# Reading a nanobody interface on a GIY-YIG nuclease family protein

The binder covers an exposed strand of the target, the loops around it and a neighbouring hydrophobic patch on its helices. The target is a GIY-YIG nuclease family protein from the Terrabacteria group, possibly a single domain, and the binder is a nanobody. All structures and outcomes here are computed, not measured.

Target sequence: MDQDLHGLEATNKVDWVALAHGGGYLKVGIAQTLEWDGSDRTLGLLQAKWSTCLAFAAGGELRKLYPDHAALPWKIVLSCQSEPDERTKEFVRRAAETTRQEGGDFIIERQWEAG

Starting nanobody: QVQLQESGGGLVQAGGSLRLSCAASGSSRIIDDMGWYRQAPGKQRELVAHSRRDGSTKYADSVKGRFTISRDNAKNTVYLQMNSLKPEDTAVYYCNAIGRARFVSGLIYWGQGTQVTVSS

Here is the predicted structure of the unmutated complex.
Amino acid sequence: MDQDLHGLEATNKVDWVALAHGGGYLKVGIAQTLEWDGSDRTLGLLQAKWSTCLAFAAGGELRKLYPDHAALPWKIVLSCQSEPDERTKEFVRRAAETTRQEGGDFIIERQWEAG
Amino acid sequence: QVQLQESGGGLVQAGGSLRLSCAASGSSRIIDDMGWYRQAPGKQRELVAHSRRDGSTKYADSVKGRFTISRDNAKNTVYLQMNSLKPEDTAVYYCNAIGRARFVSGLIYWGQGTQVTVSS
């Protein structure tokens, strides 16, 4: 990522939005550039950030920004520079179930495994 | 919605030069960053160069001193001057732009890509 816009501390904003490479879905991004510490504070920030992204994607604001792609599926993407701890992985697994109930998905993109 | 159109790709001999252009059109949204990424067959897409609205630039180590990014804000256009080209520069080059929206810090746009092929 060329720009570290906000990350987990900016819980009231979506960090980035993009059309997936290949064009099959819209990504709603959460940027985590720091190491995962598994703390209650970090998980609380992640939960708040995920909730903001979910409301944005499910609530229609996403499709207003990408009207040419409004029919595409969407996914919330946790973009990680390091492997998350087990507490974070479990949170994402549970949050993904809720996100699917809202018509999307929630996935981890593992930048440390890219290449 | 912003659309990005690349041009200037093609076939060139090693040691040669090419100039890529990318024009942004569509929405009147403010574009903060514009830049170039490339992807060679079997490799991940990598940053080549980007230019922020404030004029600051960043380059991949592999292109420093050979490539120059520049920007014409009046035309919403970014350029990549590629000199001293090597066969390892062969890739599809993608224009990238990052704008802003209410409640979104980075609204990311990509072009379709333009092929650059450097023959030995």

Numbering runs sequentially along each chain, without an antibody scheme. The binder's third variable loop, CDR3, lies along target residues Val14 to Ala18, pairing backbone to backbone and reaching side chains toward target Phe56, Leu65 and Tyr66. Each trial makes substitutions in the parent sequence, the best binder design up to that point.

## Trial 1

In p.Asp33Glu + p.Leu107Phe, the original aspartate in CDR1 only grazes target Gln3, while the leucine rests against target Val17, Leu65 and Tyr66. Against the parent sequence, the variant loses heavily on predicted affinity. No reliable complex emerges. A rigid ring may crowd the leucine's site, although the glutamate could also be responsible.

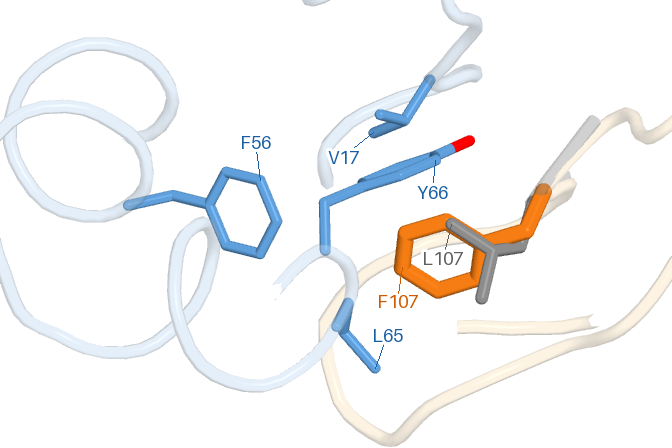
Close-up of p.Leu107Phe with target Val17, Phe56, Leu65 and Tyr66, showing the old side chain in gray, the new in orange and the target in blue. Dashes in these pictures mark polar contacts in a single prediction; a bond that most other predictions lack is treated as absent in the text.

## Trial 2

Next comes p.Val104Ile + p.Ile108Thr. The valine nestles among target Val14, Trp16, Val17 and Phe56. The isoleucine touches target Trp16 and Ala18, and its backbone hydrogen-bonds to Val17 and Tyr66. The variant is predicted to be a much worse binder than the parent sequence. Its placement is uncertain, and either extra bulk at 104 or polarity at 108 might disturb the packing.

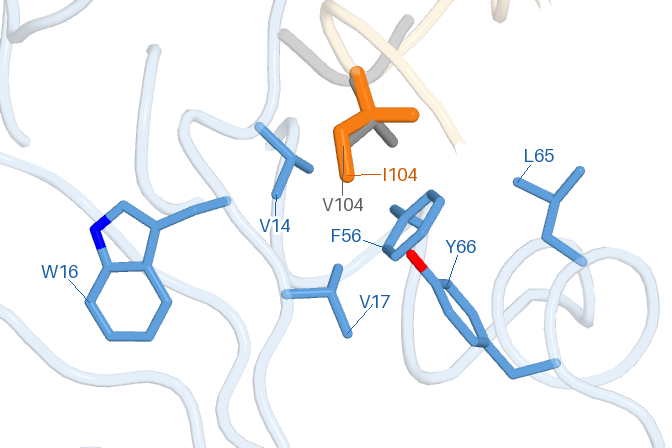
The substitution p.Val104Ile beside target Val14, Trp16, Val17, Phe56, Leu65 and Tyr66.

## Trial 3

In p.Gly106Gln + p.Leu107Val, the glycine pairs with the backbone of target Asp15 and Val17, and the leucine touches target Val17, Leu65 and Tyr66. With these substitutions, modelled binding appears enhanced, and both are carried forward.

Binder Gln106 keeps the pairing and adds packing on target Trp16, while Val107 retains the leucine's partners. Binder Gln1 loses its contacts with target Tyr66 and His69. Replacing flexible glycine and introducing strand-favoring valine could each steady the paired segment.

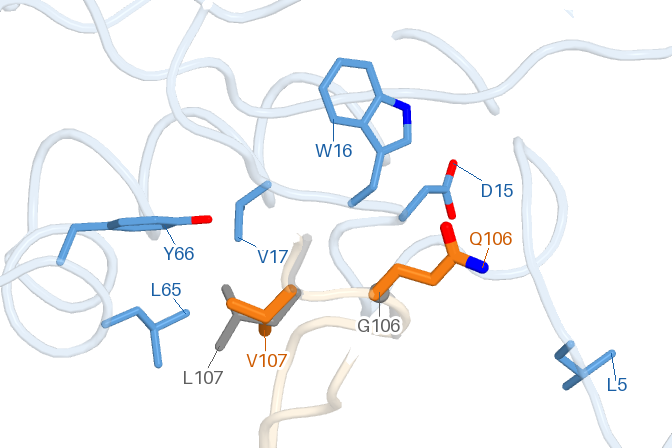
The pair p.Gly106Gln + p.Leu107Val with target Leu5, Asp15, Trp16, Val17, Leu65 and Tyr66.

## Trial 4

The pair p.Val104Ile + p.Gln106Asn alters the valine in the target's hydrophobic patch and the glutamine lying on target Trp16. The predicted effect is much weaker binding. Binder Ile104 trades target Trp16 for Leu65, and Asn106 adds a hydrogen bond to the target's Asp15 backbone. Binder Ala101 and Val107 lose target Leu65 and Tyr66, respectively. The larger isoleucine may displace its neighbours, though its effect is not isolated.

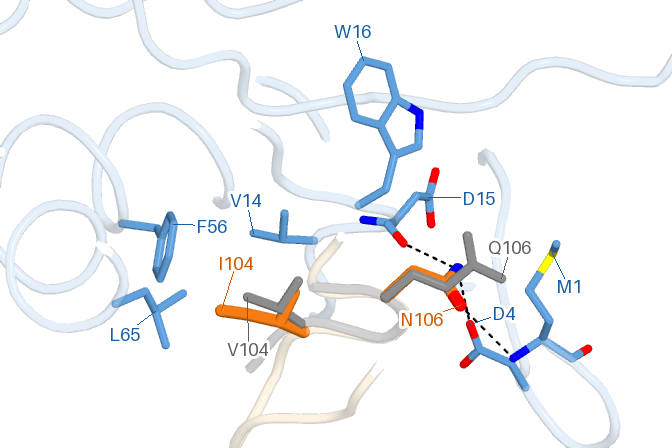
The pair p.Val104Ile + p.Gln106Asn with target Met1, Asp4, Val14, Asp15, Trp16, Phe56 and Leu65.

## Trial 5

The single substitution p.Phe103Asn replaces a residue that touches target Phe56 and pairs with the backbone of target Val14. The variant ties with the parent sequence on predicted affinity. Asparagine gives up the ring contact but keeps the hydrogen bond, suggesting that the backbone matters more here than the ring.

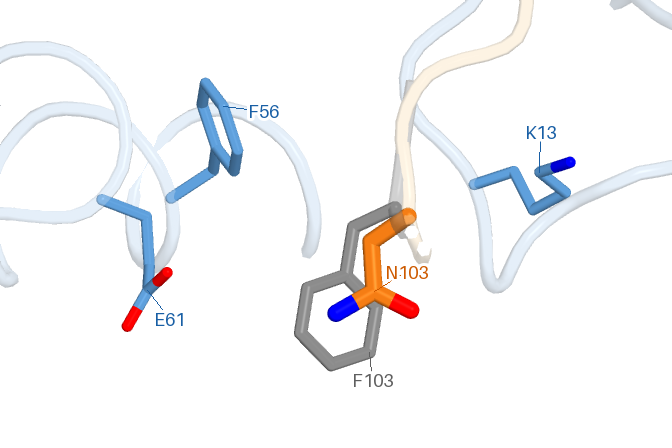
The substitution p.Phe103Asn near target Lys13, Phe56 and Glu61.

## Trial 6

In p.Arg29Ala + p.Ser105Arg, the CDR1 arginine merely brushes target Leu65, while the serine touches target Asp15 and pairs with Val14. The variant is expected to bind about as well as the parent sequence. Binder Ala29 has no lasting contact, Arg105 additionally reaches target His6, and Gln1 regains target Tyr66. No salt bridge to target Asp15 appears, which may explain why the charge at 105 brings no evident benefit.

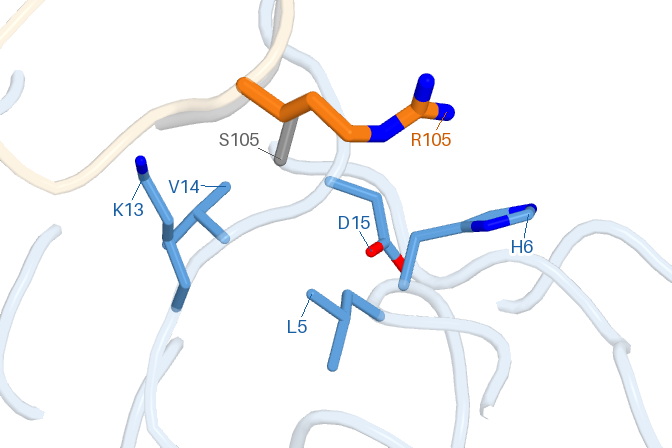
The substitution p.Ser105Arg with target Leu5, His6, Lys13, Val14 and Asp15.

## Trial 7

The pair p.Ser105Asn + p.Gln106Ala replaces the serine against target Asp15 and the glutamine against target Trp16. Modelled binding appears essentially unaffected. Binder Asn105 adds hydrogen bonds to target Lys13 and the Leu5 backbone, and Ala106 still pairs with the strand and touches target Trp16. The new bonds may only repay the cost of shedding water, or the substitutions may offset each other.

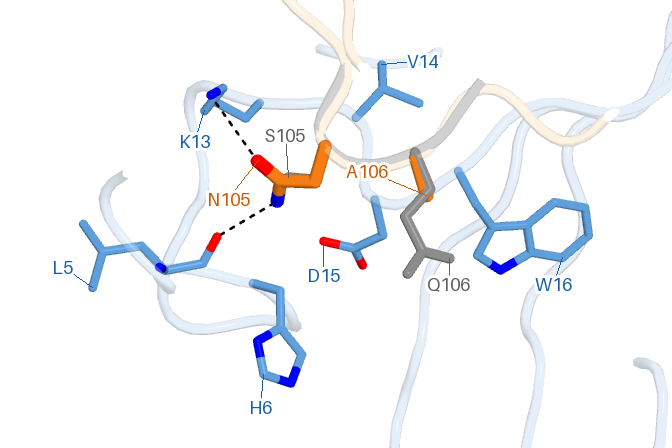
The pair p.Ser105Asn + p.Gln106Ala with target Leu5, His6, Lys13, Val14, Asp15 and Trp16.

## Trial 8

With p.Ser105Tyr, the same serine, whose partners are target Val14 and Asp15, changes alone. The predicted effect is stronger binding, and Tyr105 enters the parent sequence. The tyrosine preserves the backbone pairing and spreads across target His6, Ala10, Lys13 and Asp15. Covering this loop surface with a broad ring plausibly outweighs the loss of contact between binder Val107 and target Leu65.

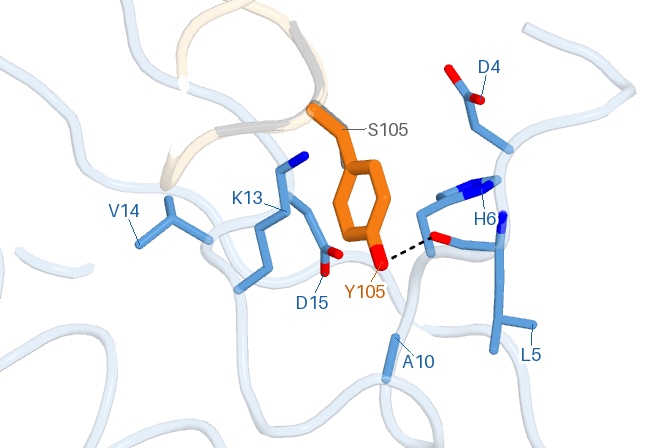
The substitution p.Ser105Tyr with target Asp4, Leu5, His6, Ala10, Lys13, Val14 and Asp15.

## Trial 9

In p.Ile108Val + p.Tyr109Trp, the isoleucine lies on target Trp16 and Ala18, and the tyrosine scarcely reaches target Tyr66. Predicted affinity is level with that of the parent sequence. Binder Val108 keeps its backbone bonds but loses target Trp16, while Trp109 settles on target Tyr66 and Val107 regains target Leu65. The packing gained may balance the packing lost.

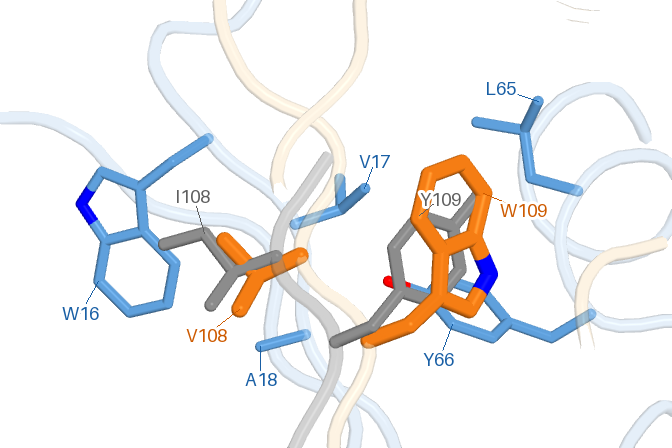
The pair p.Ile108Val + p.Tyr109Trp with target Trp16, Val17, Ala18, Leu65 and Tyr66.

## Trial 10

The pair p.Tyr105Leu + p.Tyr109Gly replaces one ring spanning target His6, Ala10, Lys13 and Asp15, and another skimming target Tyr66. The variant is predicted to be a far poorer binder than the parent sequence. It finds no dependable position on the target. Leucine may suit the polar loop surface badly, and glycine may loosen the end of CDR3.

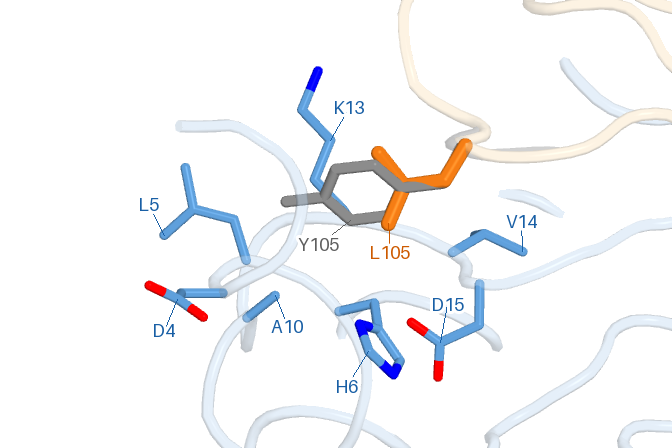
The substitution p.Tyr105Leu with target Asp4, Leu5, His6, Ala10, Lys13, Val14 and Asp15.

## Trial 11

In p.Phe103Ile + p.Tyr109His, the phenylalanine pairs with target Val14 and currently touches Phe56 and Glu61, while the tyrosine only skims target Tyr66. Modelled binding appears sharply diminished, with no trustworthy complex. Since asparagine is tolerated at 103, losing that ring seems an insufficient explanation. Isoleucine's branching or the more polar histidine could be the difficulty.

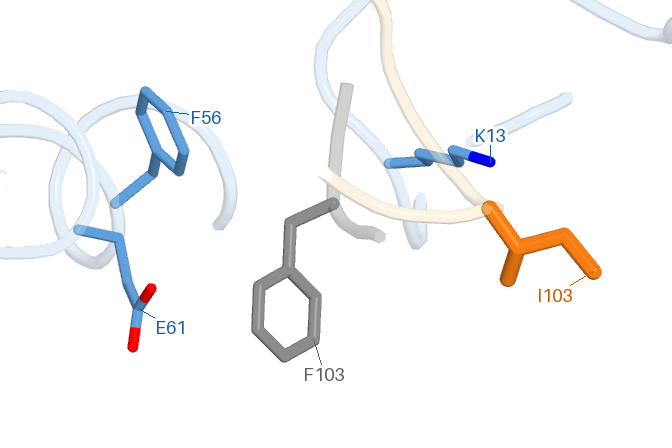
The substitution p.Phe103Ile, overlaid on the parent's pose, near target Lys13, Phe56 and Glu61.

## Trial 12

The pair p.Val104Leu + p.Tyr105Trp enlarges both the valine among target Val14, Trp16, Val17 and Phe56 and the tyrosine over the target's His6 and Lys13. The expected effect is far weaker binding. The complex cannot be placed with confidence. Every enlargement of binder Val104 so far accompanies a large predicted loss, hinting at a tight site, but tryptophan may contribute here.

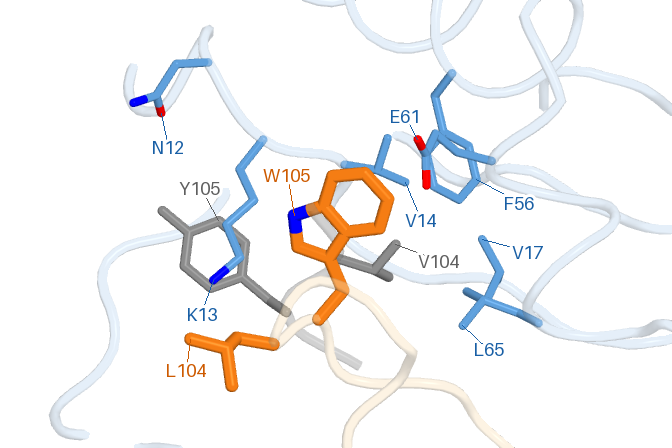
The pair p.Val104Leu + p.Tyr105Trp, overlaid on the parent's pose, with target Asn12, Lys13, Val14, Val17, Phe56, Glu61 and Leu65.

## Trial 13

In p.Gly99Leu + p.Tyr105Asn, the glycine has no stable target contact, and the tyrosine covers target His6, Ala10, Lys13 and Asp15. The variant wins on predicted affinity and becomes the parent sequence.

Binder Asn105 hydrogen-bonds to target Lys13 and the Leu5 backbone, while Leu99 stays off the target. Binder Tyr109 now packs on target Tyr66 and bonds to the Leu65 backbone, and Val107 regains target Leu65. Binder Ala101 and Phe103 release target Leu65 and Glu61, respectively. Leucine may reshape CDR3 from its base, but neither substitution can be credited alone.

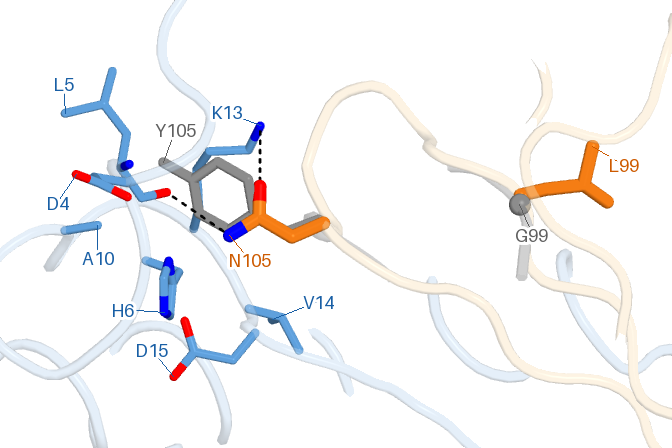
The pair p.Gly99Leu + p.Tyr105Asn with target Asp4, Leu5, His6, Ala10, Lys13, Val14 and Asp15.

## Trial 14

The substitution p.Tyr109Ala removes the side chain now engaging target Leu65 and Tyr66. The variant is expected to bind less well than the parent sequence. Alanine makes no lasting contact, binder Val107 loses both of those partners, and binder Arg45 loses its packing on target His21. Binder Ala101 and Phe103 recover their earlier contacts, apparently without compensating. The tyrosine probably helps seat its neighbours as well as itself.

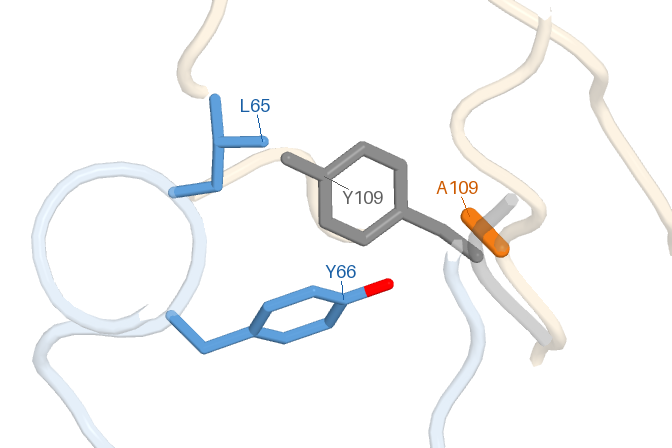
The substitution p.Tyr109Ala beside target Leu65 and Tyr66.

## Trial 15

The pair p.Ala101Leu + p.Arg102Leu changes residues that each have only a glancing contact with target Lys13. Modelled binding appears greatly reduced, and no convincing complex forms. Such faint contacts do not explain the result, though an altered CDR3 shape might.

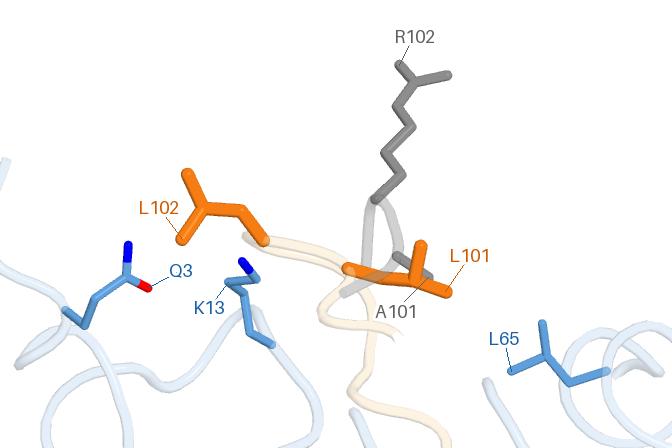
The pair p.Ala101Leu + p.Arg102Leu, overlaid on the parent's pose, with target Gln3, Lys13 and Leu65.

## Trial 16

In p.Asn105Lys + p.Tyr109Met, the asparagine hydrogen-bonds to target Leu5 and Lys13, and the tyrosine engages target Leu65 and Tyr66. The computed effect is much weaker binding. Binder Lys105 lies against target Lys13 and Asp15, keeping only its backbone bond to Val14. Binder Met109 touches target Tyr66 but lacks the bond to Leu65. Lost hydrogen bonds may account for the drop. Repulsion from target Lys13 is less persuasive, given that arginine is tolerated in trial 6.

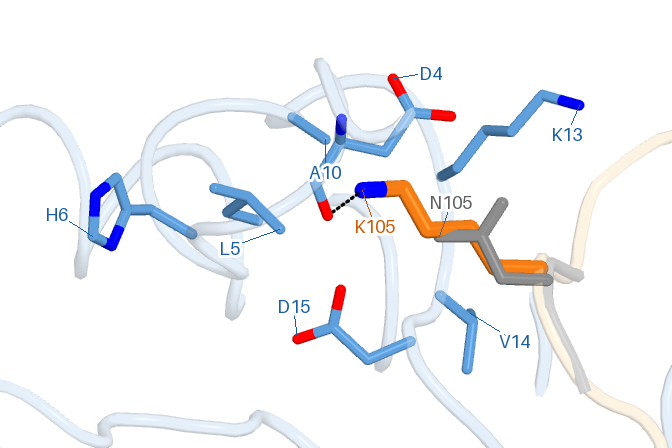
The substitution p.Asn105Lys with target Asp4, Leu5, His6, Ala10, Lys13, Val14 and Asp15.

## Trial 17

The pair p.Asn105Ser + p.Val107Leu restores starting residues in place of the asparagine bonded to target Leu5 and Lys13 and the valine against target Val17, Leu65 and Tyr66. The variant loses to the parent sequence on predicted affinity. Serine forfeits the side-chain hydrogen bonds, while leucine keeps the valine's partners. The missing bonds or leucine's weaker strand preference could be responsible.

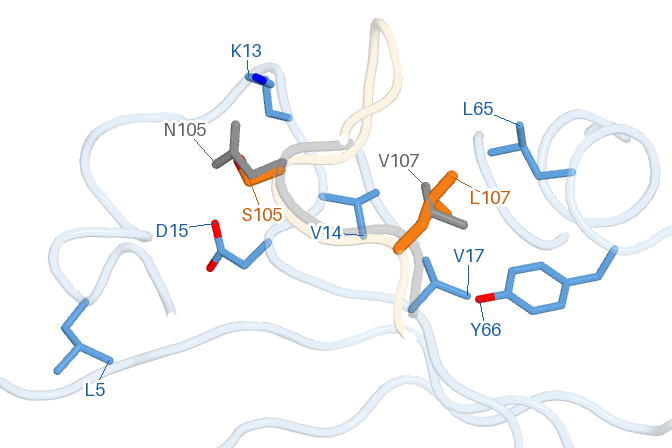
The pair p.Asn105Ser + p.Val107Leu with target Leu5, Lys13, Val14, Asp15, Val17, Leu65 and Tyr66.

## Trial 18

In p.Asn105Ser + p.Gln106Ala, the same asparagine, bonded to target Leu5 and Lys13, changes alongside the glutamine on target Trp16. The variant is predicted to bind about as well as the parent sequence, which is retained.

Binder Ser105 loses those bonds but adds backbone pairing with target Asp15, and Ala106 still touches target Trp16. Binder Arg52 and Arg100 form salt bridges with target Asp4, possibly compensating. Tolerance of serine here casts some suspicion on leucine in trial 17.

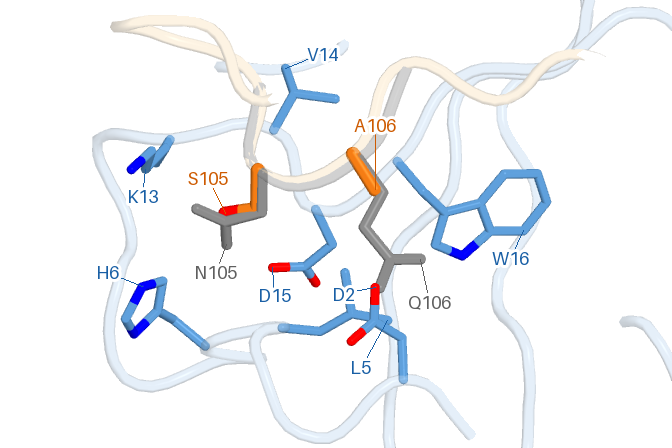
The pair p.Asn105Ser + p.Gln106Ala with target Asp2, Leu5, His6, Lys13, Val14, Asp15 and Trp16.

## The resulting design

The best design comes from trial 13 and carries p.Gly99Leu + p.Ser105Asn + p.Gly106Gln + p.Leu107Val. Its interface is modelled with confidence, and its predicted binding is far better than that of the starting nanobody.

Final sequence: QVQLQESGGGLVQAGGSLRLSCAASGSSRIIDDMGWYRQAPGKQRELVAHSRRDGSTKYADSVKGRFTISRDNAKNTVYLQMNSLKPEDTAVYYCNAILRARFVNQVIYWGQGTQVTVSS

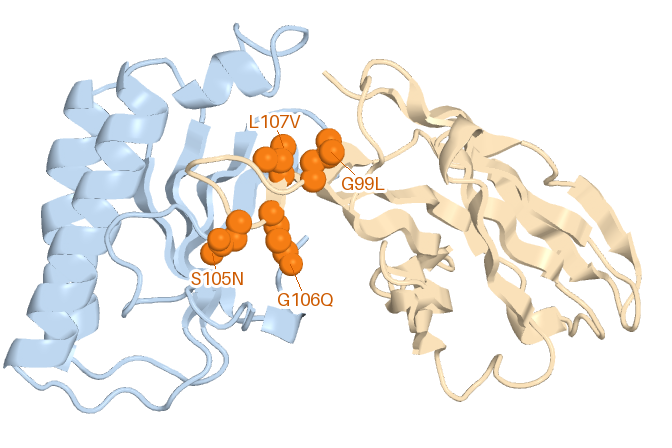
The whole final complex, with the target in pale blue, the binder in pale orange and side chains that differ from the start as orange spheres.

## What this target wants

The predictions favor a CDR3 whose residues 103 to 108 pair with the backbone of target Val14, Asp15 and Val17. Compact valines at binder 104 and 107 suit the hydrophobic patch formed by target Val17, Phe56, Leu65 and Tyr66. Position 106 takes glutamine or alanine against target Trp16, and 108 takes isoleucine or, alongside Trp109, valine.

Binder 105 is more adaptable: tyrosine covers the target's loop surface, while asparagine, in the design carrying Leu99, hydrogen-bonds to it. At 109 the predictions favor a large aromatic against target Tyr66, with tyrosine also bonding to the Leu65 backbone.

Shrinking binder 109 to alanine is the clearest thing to avoid. Larger residues at 104 or 107, threonine at 108 and leucines at 101 and 102 also accompany predicted losses, although each is seen only in combination with another substitution.